# Side chain by side chain: a minibinder for toxin RelE4

The starting design is a 72-residue minibinder that lays two helices against a mostly helical face of its target, the toxin RelE4 from Pseudomonadota. All structures and binding outcomes here are computed, not measured.

Target sequence: MLPVKWTDDSRTALYTLIGFIAEQNPFAAESLLHRIQDSTLPATEHPYIFRPGRVPGTREIVAHPNYIVVYRVLLDCIEVLDVLHARQEYP

Starting design: GRKARMRDLRRRIKGTIATIQRKKDGFLRAKAAGANGAAEPLTDAAKDAHFADQERLVKELLSLNKQLRYLQ

Structure prediction before any mutation:
């Protein structure tokens, strides 16, 4: 079972997103925060369960129809790299 | 009364949002300064403290917004 680790950039992205939504709809923001955090849990047991990301070596979690979580699998952890709007261009 | 309480909550919500943004900007500047060699790199403890603080502020923001919505 691999722990989930969030990079500085991915934690910044998460709290920026939730803060923005909380201004508009606090129940949606709280629900989304929990949903995004919980969405990574299946990867702890099944690191490759989610679809490949656009960047080689990464995976994508559709945490919400409008939001994706991008991660990679390291030897000792699941490393979350970013939280993006689903229509946002990346890399 | 209720209107005064609502005005107070709106002021606190705006203040909390501003604090979240200001601290995010400060963290990004400190991280960049460490990467450039202009300052000591942030320790893991300093990074963890920053994100614990951000989480606390976001939770406070959510609580304040729930209180405001209950009064509306």
């Amino acid at each position: 079972m691999l722990p989930v680790k969030w990079t500085d950039d991915s934690r910044t992205a998460l709290y920026t997103l939730i803060g923005f939504i909380a201004e508009q709809n606090p129940f949606a923001a709280e629900s989304l925060l929990h949903r995004i955090q919980d969405s990574t849990l299946p990867a702890t047991e099944h690191p490759y369960i989610f679809r490949p990301g656009r960047v080689p070596g990464t995976r994508e979690i559709v945490a919400h129809p409008n939001y994706i979580v991008v991660y990679r699998v390291l030897l000792d952890c699941i490393e979350v790299l970013d939280v993006l709007h689903a229509r946002q261009e990346y890399p | 009364g209720r209107k005064a309480r609502m005005r107070d909550l709106r002021r606190r919500i705006k203040g909390t949002i501003a604090t979240i943004q200001r601290k995010k900007d400060g963290f990004l500047r400190a991280k960049a300064a460490g990467a450039n060699g202009a300052a000591e790199p942030l320790t893991d403890a300093a990074k963890d403290a920053h994100f614990a603080d951000q989480e606390r502020l976001v939770k406070e923001l959510l609580s304040l917004n729930k209180q405001l919505r209950y009064l509306q």

The binder's second helix supplies most of the interface. Its F51, Q54, E55 and V58 gather around target Y15, while L61, L62 and N65 cover target A22, P26, A29 and E30. Salt bridges flank this core. At one end, binder K31 and K47 pair with target D8, and binder D48 with target R11. At the other, binder K66 meets target E30.

Each trial modifies the current lead, meaning the best design so far, and is judged against it. Replacements always name binder residues.

## Trial 1: R69S

What does R69S do near the end of helix 2?

Prediction: Expected affinity is about unchanged. Arginine rests against target F27, which the short serine only grazes, so that packing seems dispensable in this pose. The starting design remains the current lead.

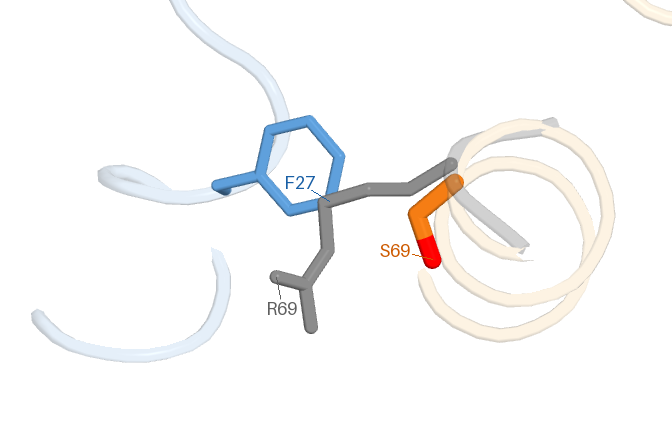
R69S near target F27, with the old binder overlaid on the new pose, the old side chain gray, the new one orange and the target blue. Here and below, any dashes link polar atoms that lie close in one sampled model; the discussion ignores those that don't recur across predictions.

## Trial 2: Q54L

How does Q54L, an amide-to-hydrocarbon swap in helix 2, fare?

Prediction: The result is a predicted loss. Glutamine lies against target Y15, while the leucine variant cannot be placed reliably and is dropped. Leucine often suits an aromatic neighbour, so the loss hints that glutamine's polar tip matters.

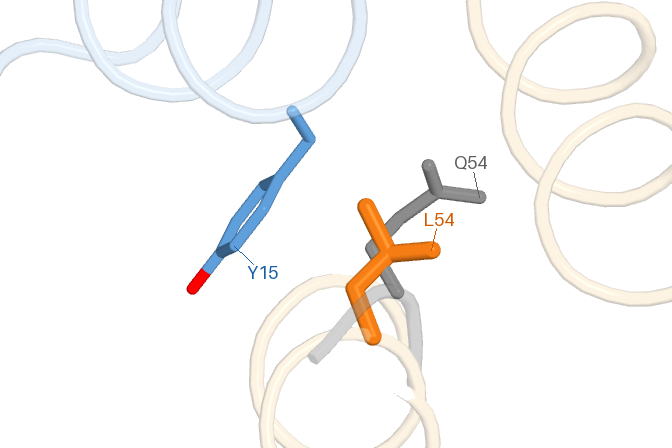
Q54L beside target Y15.

## Trial 3: F51K/L62F

What happens when F51K/L62F removes one ring from helix 2 and adds another?

Prediction: Predicted affinity falls sharply, and the pair is discarded. F51 spans target D8, R11, T12 and Y15, and binder L62 touches target A29 and E30. The variant has no dependable pose. Lysine may cover the first patch poorly, or phenylalanine may crowd the second.

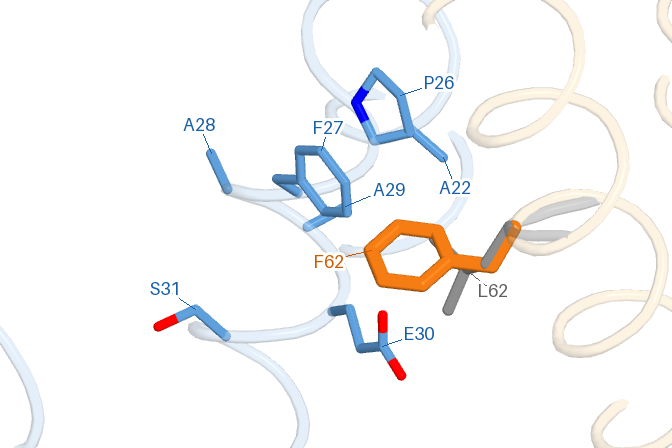
L62F overlaid on the earlier pose, near target A22, P26, A29 and E30.

## Trial 4: K31M

Does removing a helix 1 charge with K31M make a difference?

Prediction: The variant is expected to be a weaker binder. Lysine forms salt bridges with target D8 and D9. Methionine has similar reach but is neutral, and the variant's placement is uncertain. This acidic patch probably prefers a positive partner, and K31 stays.

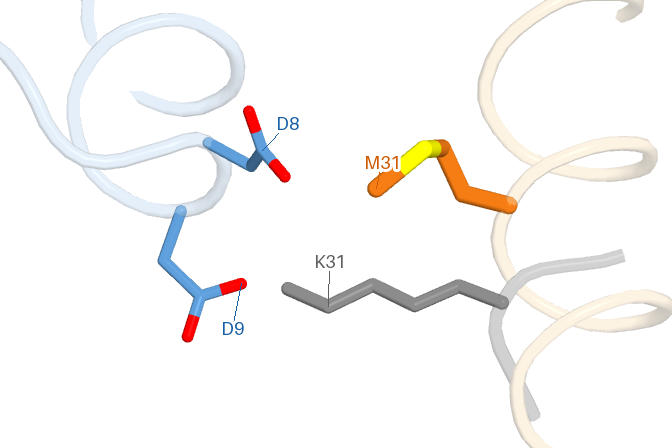
K31M with target D8 and D9.

## Trial 5: F27P/K47Y

What comes of F27P/K47Y, one replacement in each helix?

Prediction: A large predicted loss rules the pair out. Both original side chains lean on target D8, the lysine also pairing with its charge, and no clear binding mode emerges afterward. Proline could distort helix 1, and tyrosine cannot form the salt bridge, so either may be responsible.

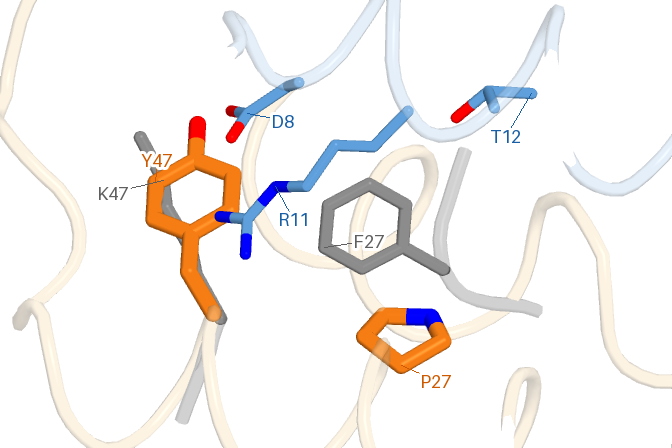
F27P/K47Y on the earlier pose, with target D8, R11 and T12.

## Trial 6: E55D

What if E55D shortens an acid in helix 2?

Prediction: The predicted effect is neutral. Glutamate sits against target Y15, whereas aspartate, one carbon shorter, hardly reaches it. The other binder residues around that ring may make up the difference. The current lead keeps E55.

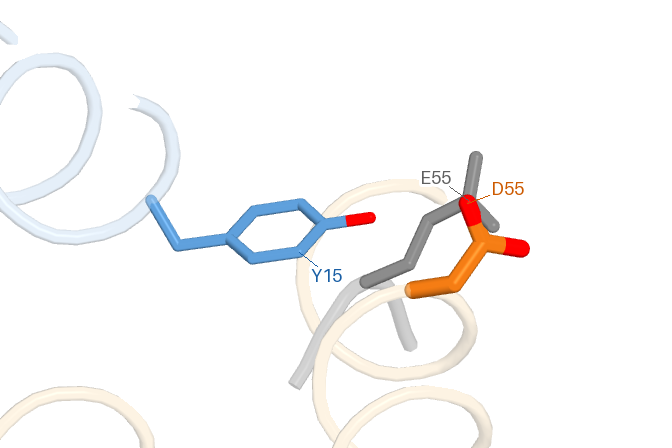
E55D next to target Y15.

## Trial 7: L28H

How does the design respond to L28H, a more polar residue in helix 1?

Prediction: Predicted affinity rises, and this variant becomes the current lead. Neither leucine nor histidine contacts the target consistently, but the pose shifts. Target E23 gains a hydrogen bond and packing from binder Q21, plus a salt bridge from binder K24. Meanwhile, binder K47 lets go of target D8, and binder K31 loses its bridge to target D9. The benefit appears indirect, and the contacts do not show why the binder moves.

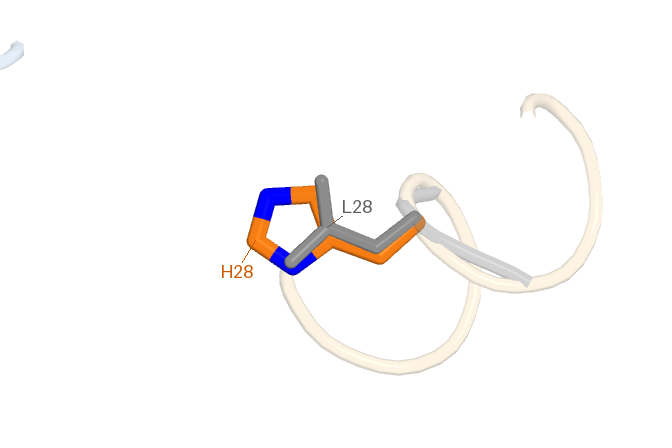
L28H with the old binder overlaid on the new pose and no target residue close enough to draw.

## Trial 8: E55D/K66L

What does E55D/K66L do to helix 2 of the new lead?

Prediction: The predicted effect is strongly negative, and neither replacement is kept. In the current lead, E55 lies on target Y15 and binder K66 only brushes target E30. The variant has no trustworthy placement. E55D alone is tolerated in the starting design, which casts suspicion on removing lysine's charge near an acid, but the pose has since shifted.

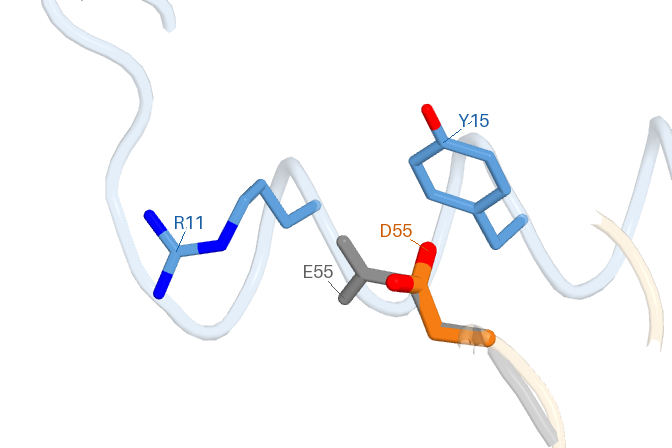
E55D superimposed on the earlier pose, with target R11 and Y15.

## Trial 9: L61F

How does an aromatic ring, L61F, sit in helix 2?

Prediction: This is expected to be a much weaker binder, so L61 stays. Leucine nestles against target A22, and with phenylalanine the complex is poorly defined. A small alanine lets helices approach closely, perhaps leaving too little room for a rigid ring.

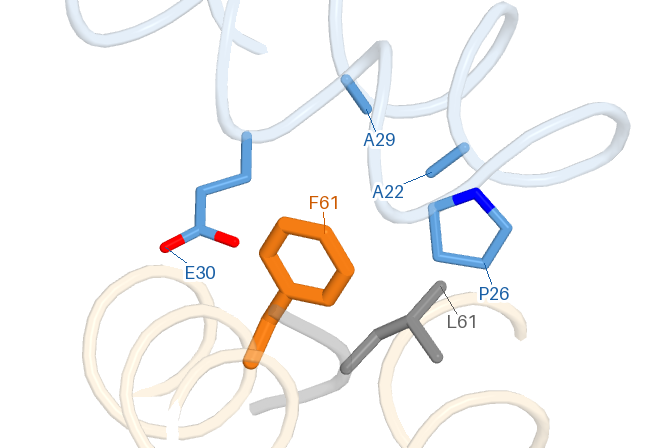
L61F among target A22, P26, A29 and E30.

## Trial 10: R69N

What follows when R69N puts a short amide near the binder's C-terminus?

Prediction: Modelled affinity falls steeply, and arginine is retained. In the current lead, R69 both touches target F27 and forms a salt bridge with target E30. Asparagine yields no convincing complex. That bridge is absent from the starting design, which may explain why serine is tolerated there.

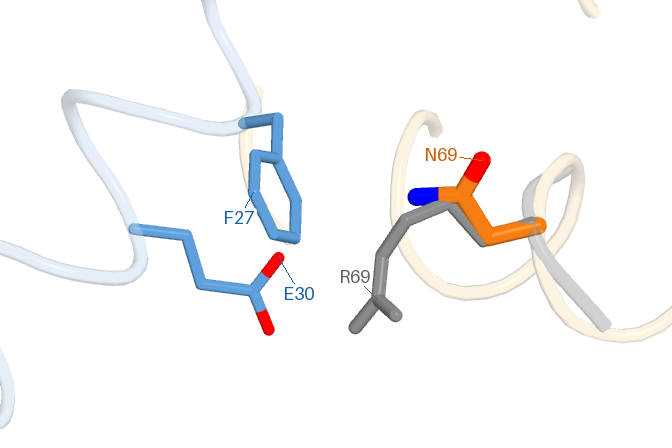
R69N on the earlier pose, beside target F27 and E30.

## Trial 11: M6K/D53L

What is the effect of M6K/D53L, adding a base to helix 1 and removing an acid from helix 2?

Prediction: The pair brings a predicted gain and joins L28H in the current lead. Neither position holds a steady target contact before or after. However, binder Q54 now nestles against target T16 and hydrogen-bonds to it, backbone included. Leucine's preference for helices or the more positive net charge might help, but neither replacement can be credited alone.

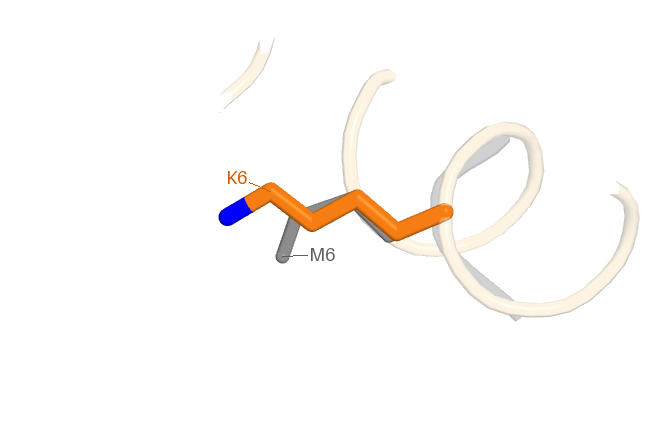
M6K, with no target residue near enough to appear.

## Trial 12: Q54M

How does a flexible, nonpolar side chain fare in helix 2 with Q54M?

Prediction: The predicted loss is large, and Q54 stays. Methionine cannot reproduce glutamine's hydrogen bonds to target T16, and the variant's position is unresolved. Together with Q54L, this suggests a preference for a polar group here, especially once those bonds have formed.

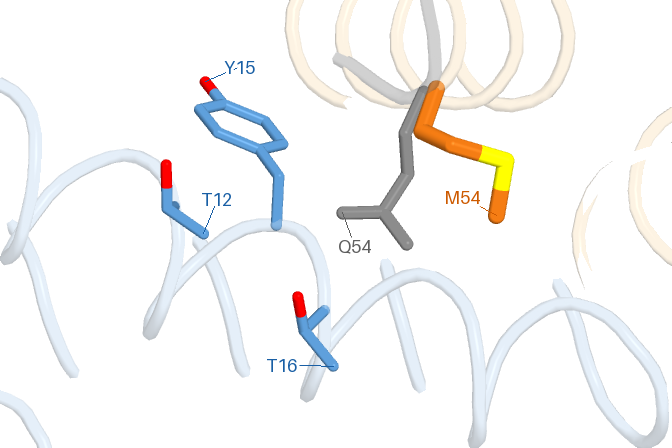
Q54M overlaid on the earlier pose, with target T12, Y15 and T16.

## Trial 13: E55F/K59D

What happens when E55F/K59D alters two charges a turn apart in helix 2?

Prediction: A far weaker binder is expected, and the current lead stands. Both original residues touch target Y15. Binder E55 also pairs with target R11, while binder K59 sits close to that like charge. Aspartate could in principle relieve the repulsion, yet no reliable pose results. Trading the salt bridge for a bulky ring may outweigh any relief, though the two effects are not separated.

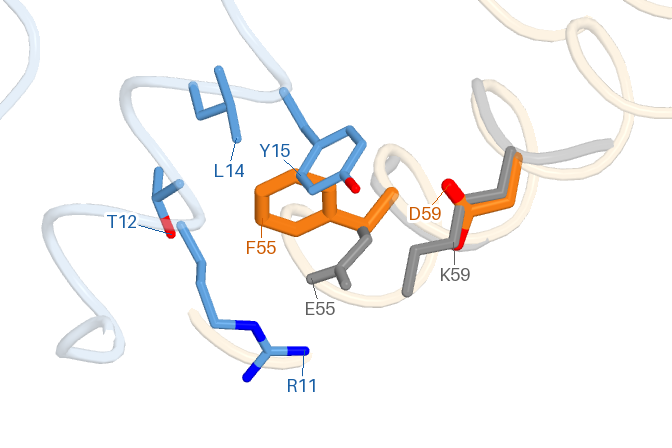
E55F/K59D on the earlier pose, near target R11, T12, L14 and Y15.

## Trial 14: I17D/F51D

What does I17D/F51D, an extra acid in each helix, do?

Prediction: Computed affinity falls a long way, and the pair is set aside. In the current lead, I17 skims target A22 and E23, and binder F51 rests on target T12. The variant docks differently: its D17 hydrogen-bonds to target Y15 and Q37, while its D51 has no lasting partner. New hydrogen bonds apparently do not repay the loss of the earlier fit.

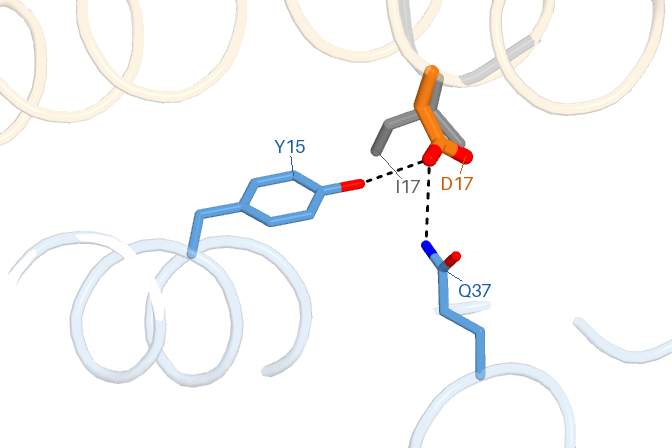
I17D with target Y15 and Q37, the old binder overlaid on the new pose.

## Trial 15: V58M

How does V58M, a longer hydrophobic residue in helix 2, compare?

Prediction: Its predicted effect is heavily negative, so valine remains. V58 fits against target Y15, I18 and G19, whereas the methionine variant cannot be docked with confidence. Glycine has no side chain, so the helices may pass too closely here for a long residue.

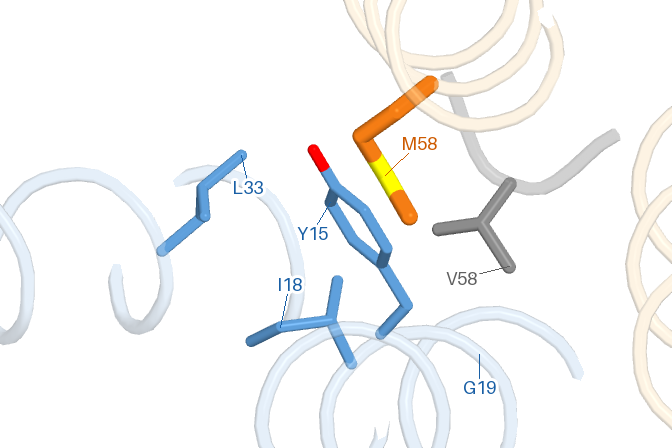
V58M among target Y15, I18, G19 and L33.

## Trial 16: K24H/V58Q

Where does K24H/V58Q, which changes both helices, leave the design?

Prediction: It gives a large predicted loss and is not carried forward. K24 forms a salt bridge with target E23, and binder V58 covers target Y15, I18 and G19. The variant's contacts are uncertain. A mostly neutral histidine could forfeit the bridge, and glutamine may be too long and polar for valine's place.

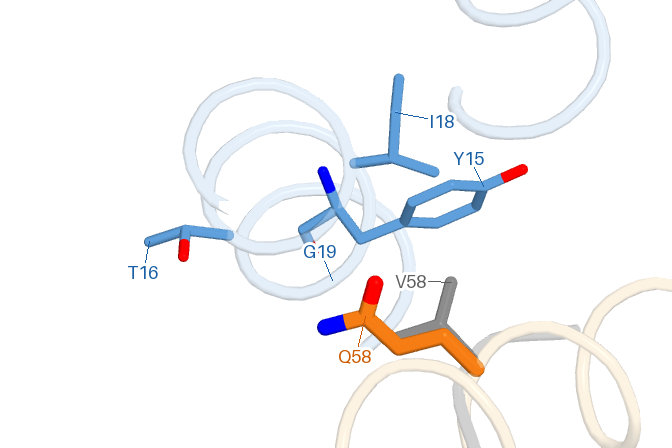
V58Q on the earlier pose, with target Y15, T16, I18 and G19.

## Trial 17: N65I

What if N65I makes a polar position in helix 2 hydrophobic?

Prediction: Predicted affinity drops sharply, and N65 is kept. Asparagine lies against target P26, while isoleucine leaves the binding mode in doubt. Its branched shape may fit poorly beside the proline, and it offers nearby backbone no polar partner.

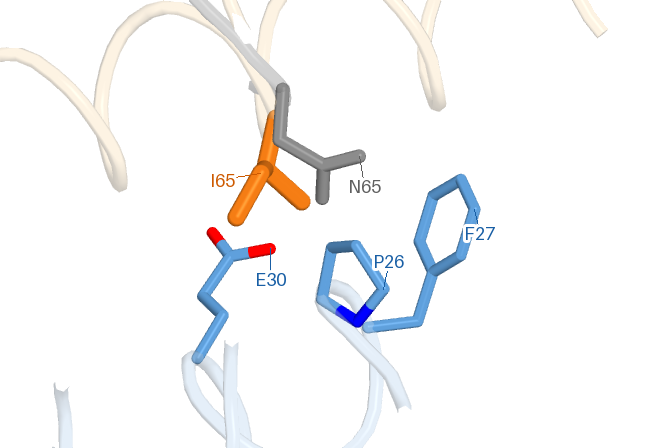
N65I near target P26, F27 and E30.

## Trial 18: I17V

Does trimming one carbon from helix 1 with I17V matter?

Prediction: The variant is expected to bind much more weakly, so I17 stays. Isoleucine makes only glancing contact with target A22 and E23, yet valine gives no credible pose. The contacts do not explain so large an effect.

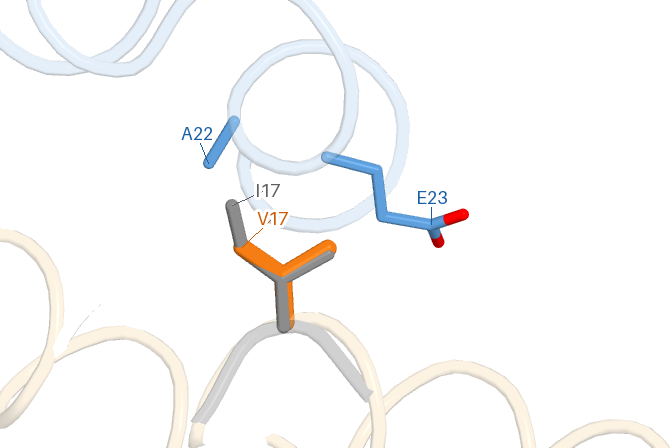
I17V overlaid on the earlier pose, beside target A22 and E23.

## Trial 19: L62I

What does L62I do by moving a side-chain branch in helix 2?

Prediction: The predicted gain is large, making this variant the current lead. Leucine touches target A29, E30 and L33, and isoleucine keeps the first two while exchanging L33 for P26. The pose shifts, so that binder K24 hydrogen-bonds to target T16 and binder F27 and K31 settle against target D8. Binder I20, Q21 and K24 give up contacts with target E23. Branching closer to the backbone may seat helix 2 better, bringing helix 1 along with it.

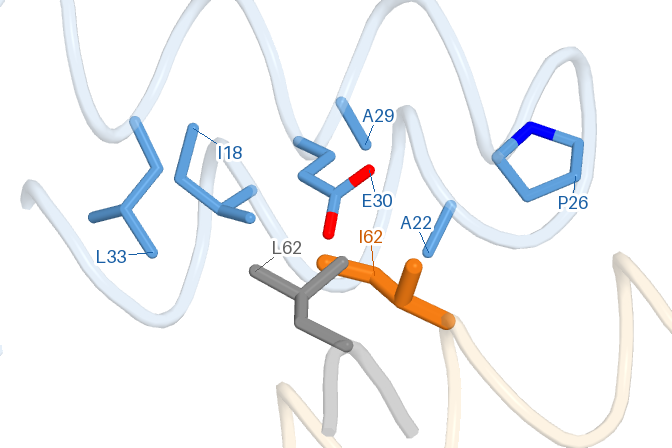
L62I among target I18, A22, P26, A29, E30 and L33.

## The design with M6K/L28H/D53L/L62I

The best design overall carries M6K/L28H/D53L/L62I. Its interface is modelled with confidence, and it is expected to be a far stronger binder than the starting design.

Final sequence: GRKARKRDLRRRIKGTIATIQRKKDGFHRAKAAGANGAAEPLTDAAKDAHFALQERLVKELISLNKQLRYLQ

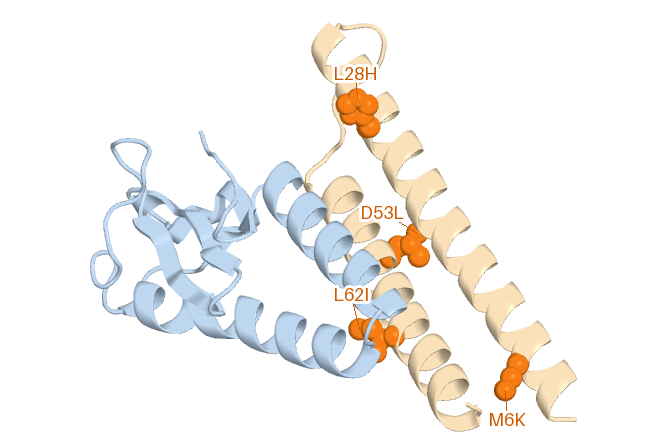
The whole final complex, with the target pale blue, the binder pale orange and the M6K/L28H/D53L/L62I side chains as orange spheres.

## What RelE4 wants from a binder

The predictions favor a closely fitted hydrophobic stripe on helix 2. Binder F51 spreads across target D8, R11, T12 and Y15. Binder V58 meets target Y15 and I18, binder L61 covers target G19 and A22, and binder I62 sits on target P26, A29 and E30. An aromatic ring appears to suit the first position, and compact aliphatic side chains the others.

Beside the stripe, they favor amides at binder Q54 and N65, and isoleucine at binder position 17, against target E23. Complementary charges close both ends: binder K31 and K47 with target D8, binder D48 with target R11, and binder K66 with target E30. Positions outside the interface deserve attention too, since L28H and M6K/D53L bring predicted gains without steady contacts of their own.

The predictions argue against added bulk at binder positions 58 and 61, nonpolar residues at 54 and 65, and losing the charge at 31. They also counsel caution with binder R69, because a side chain that looks dispensable in one pose can matter once the binder shifts.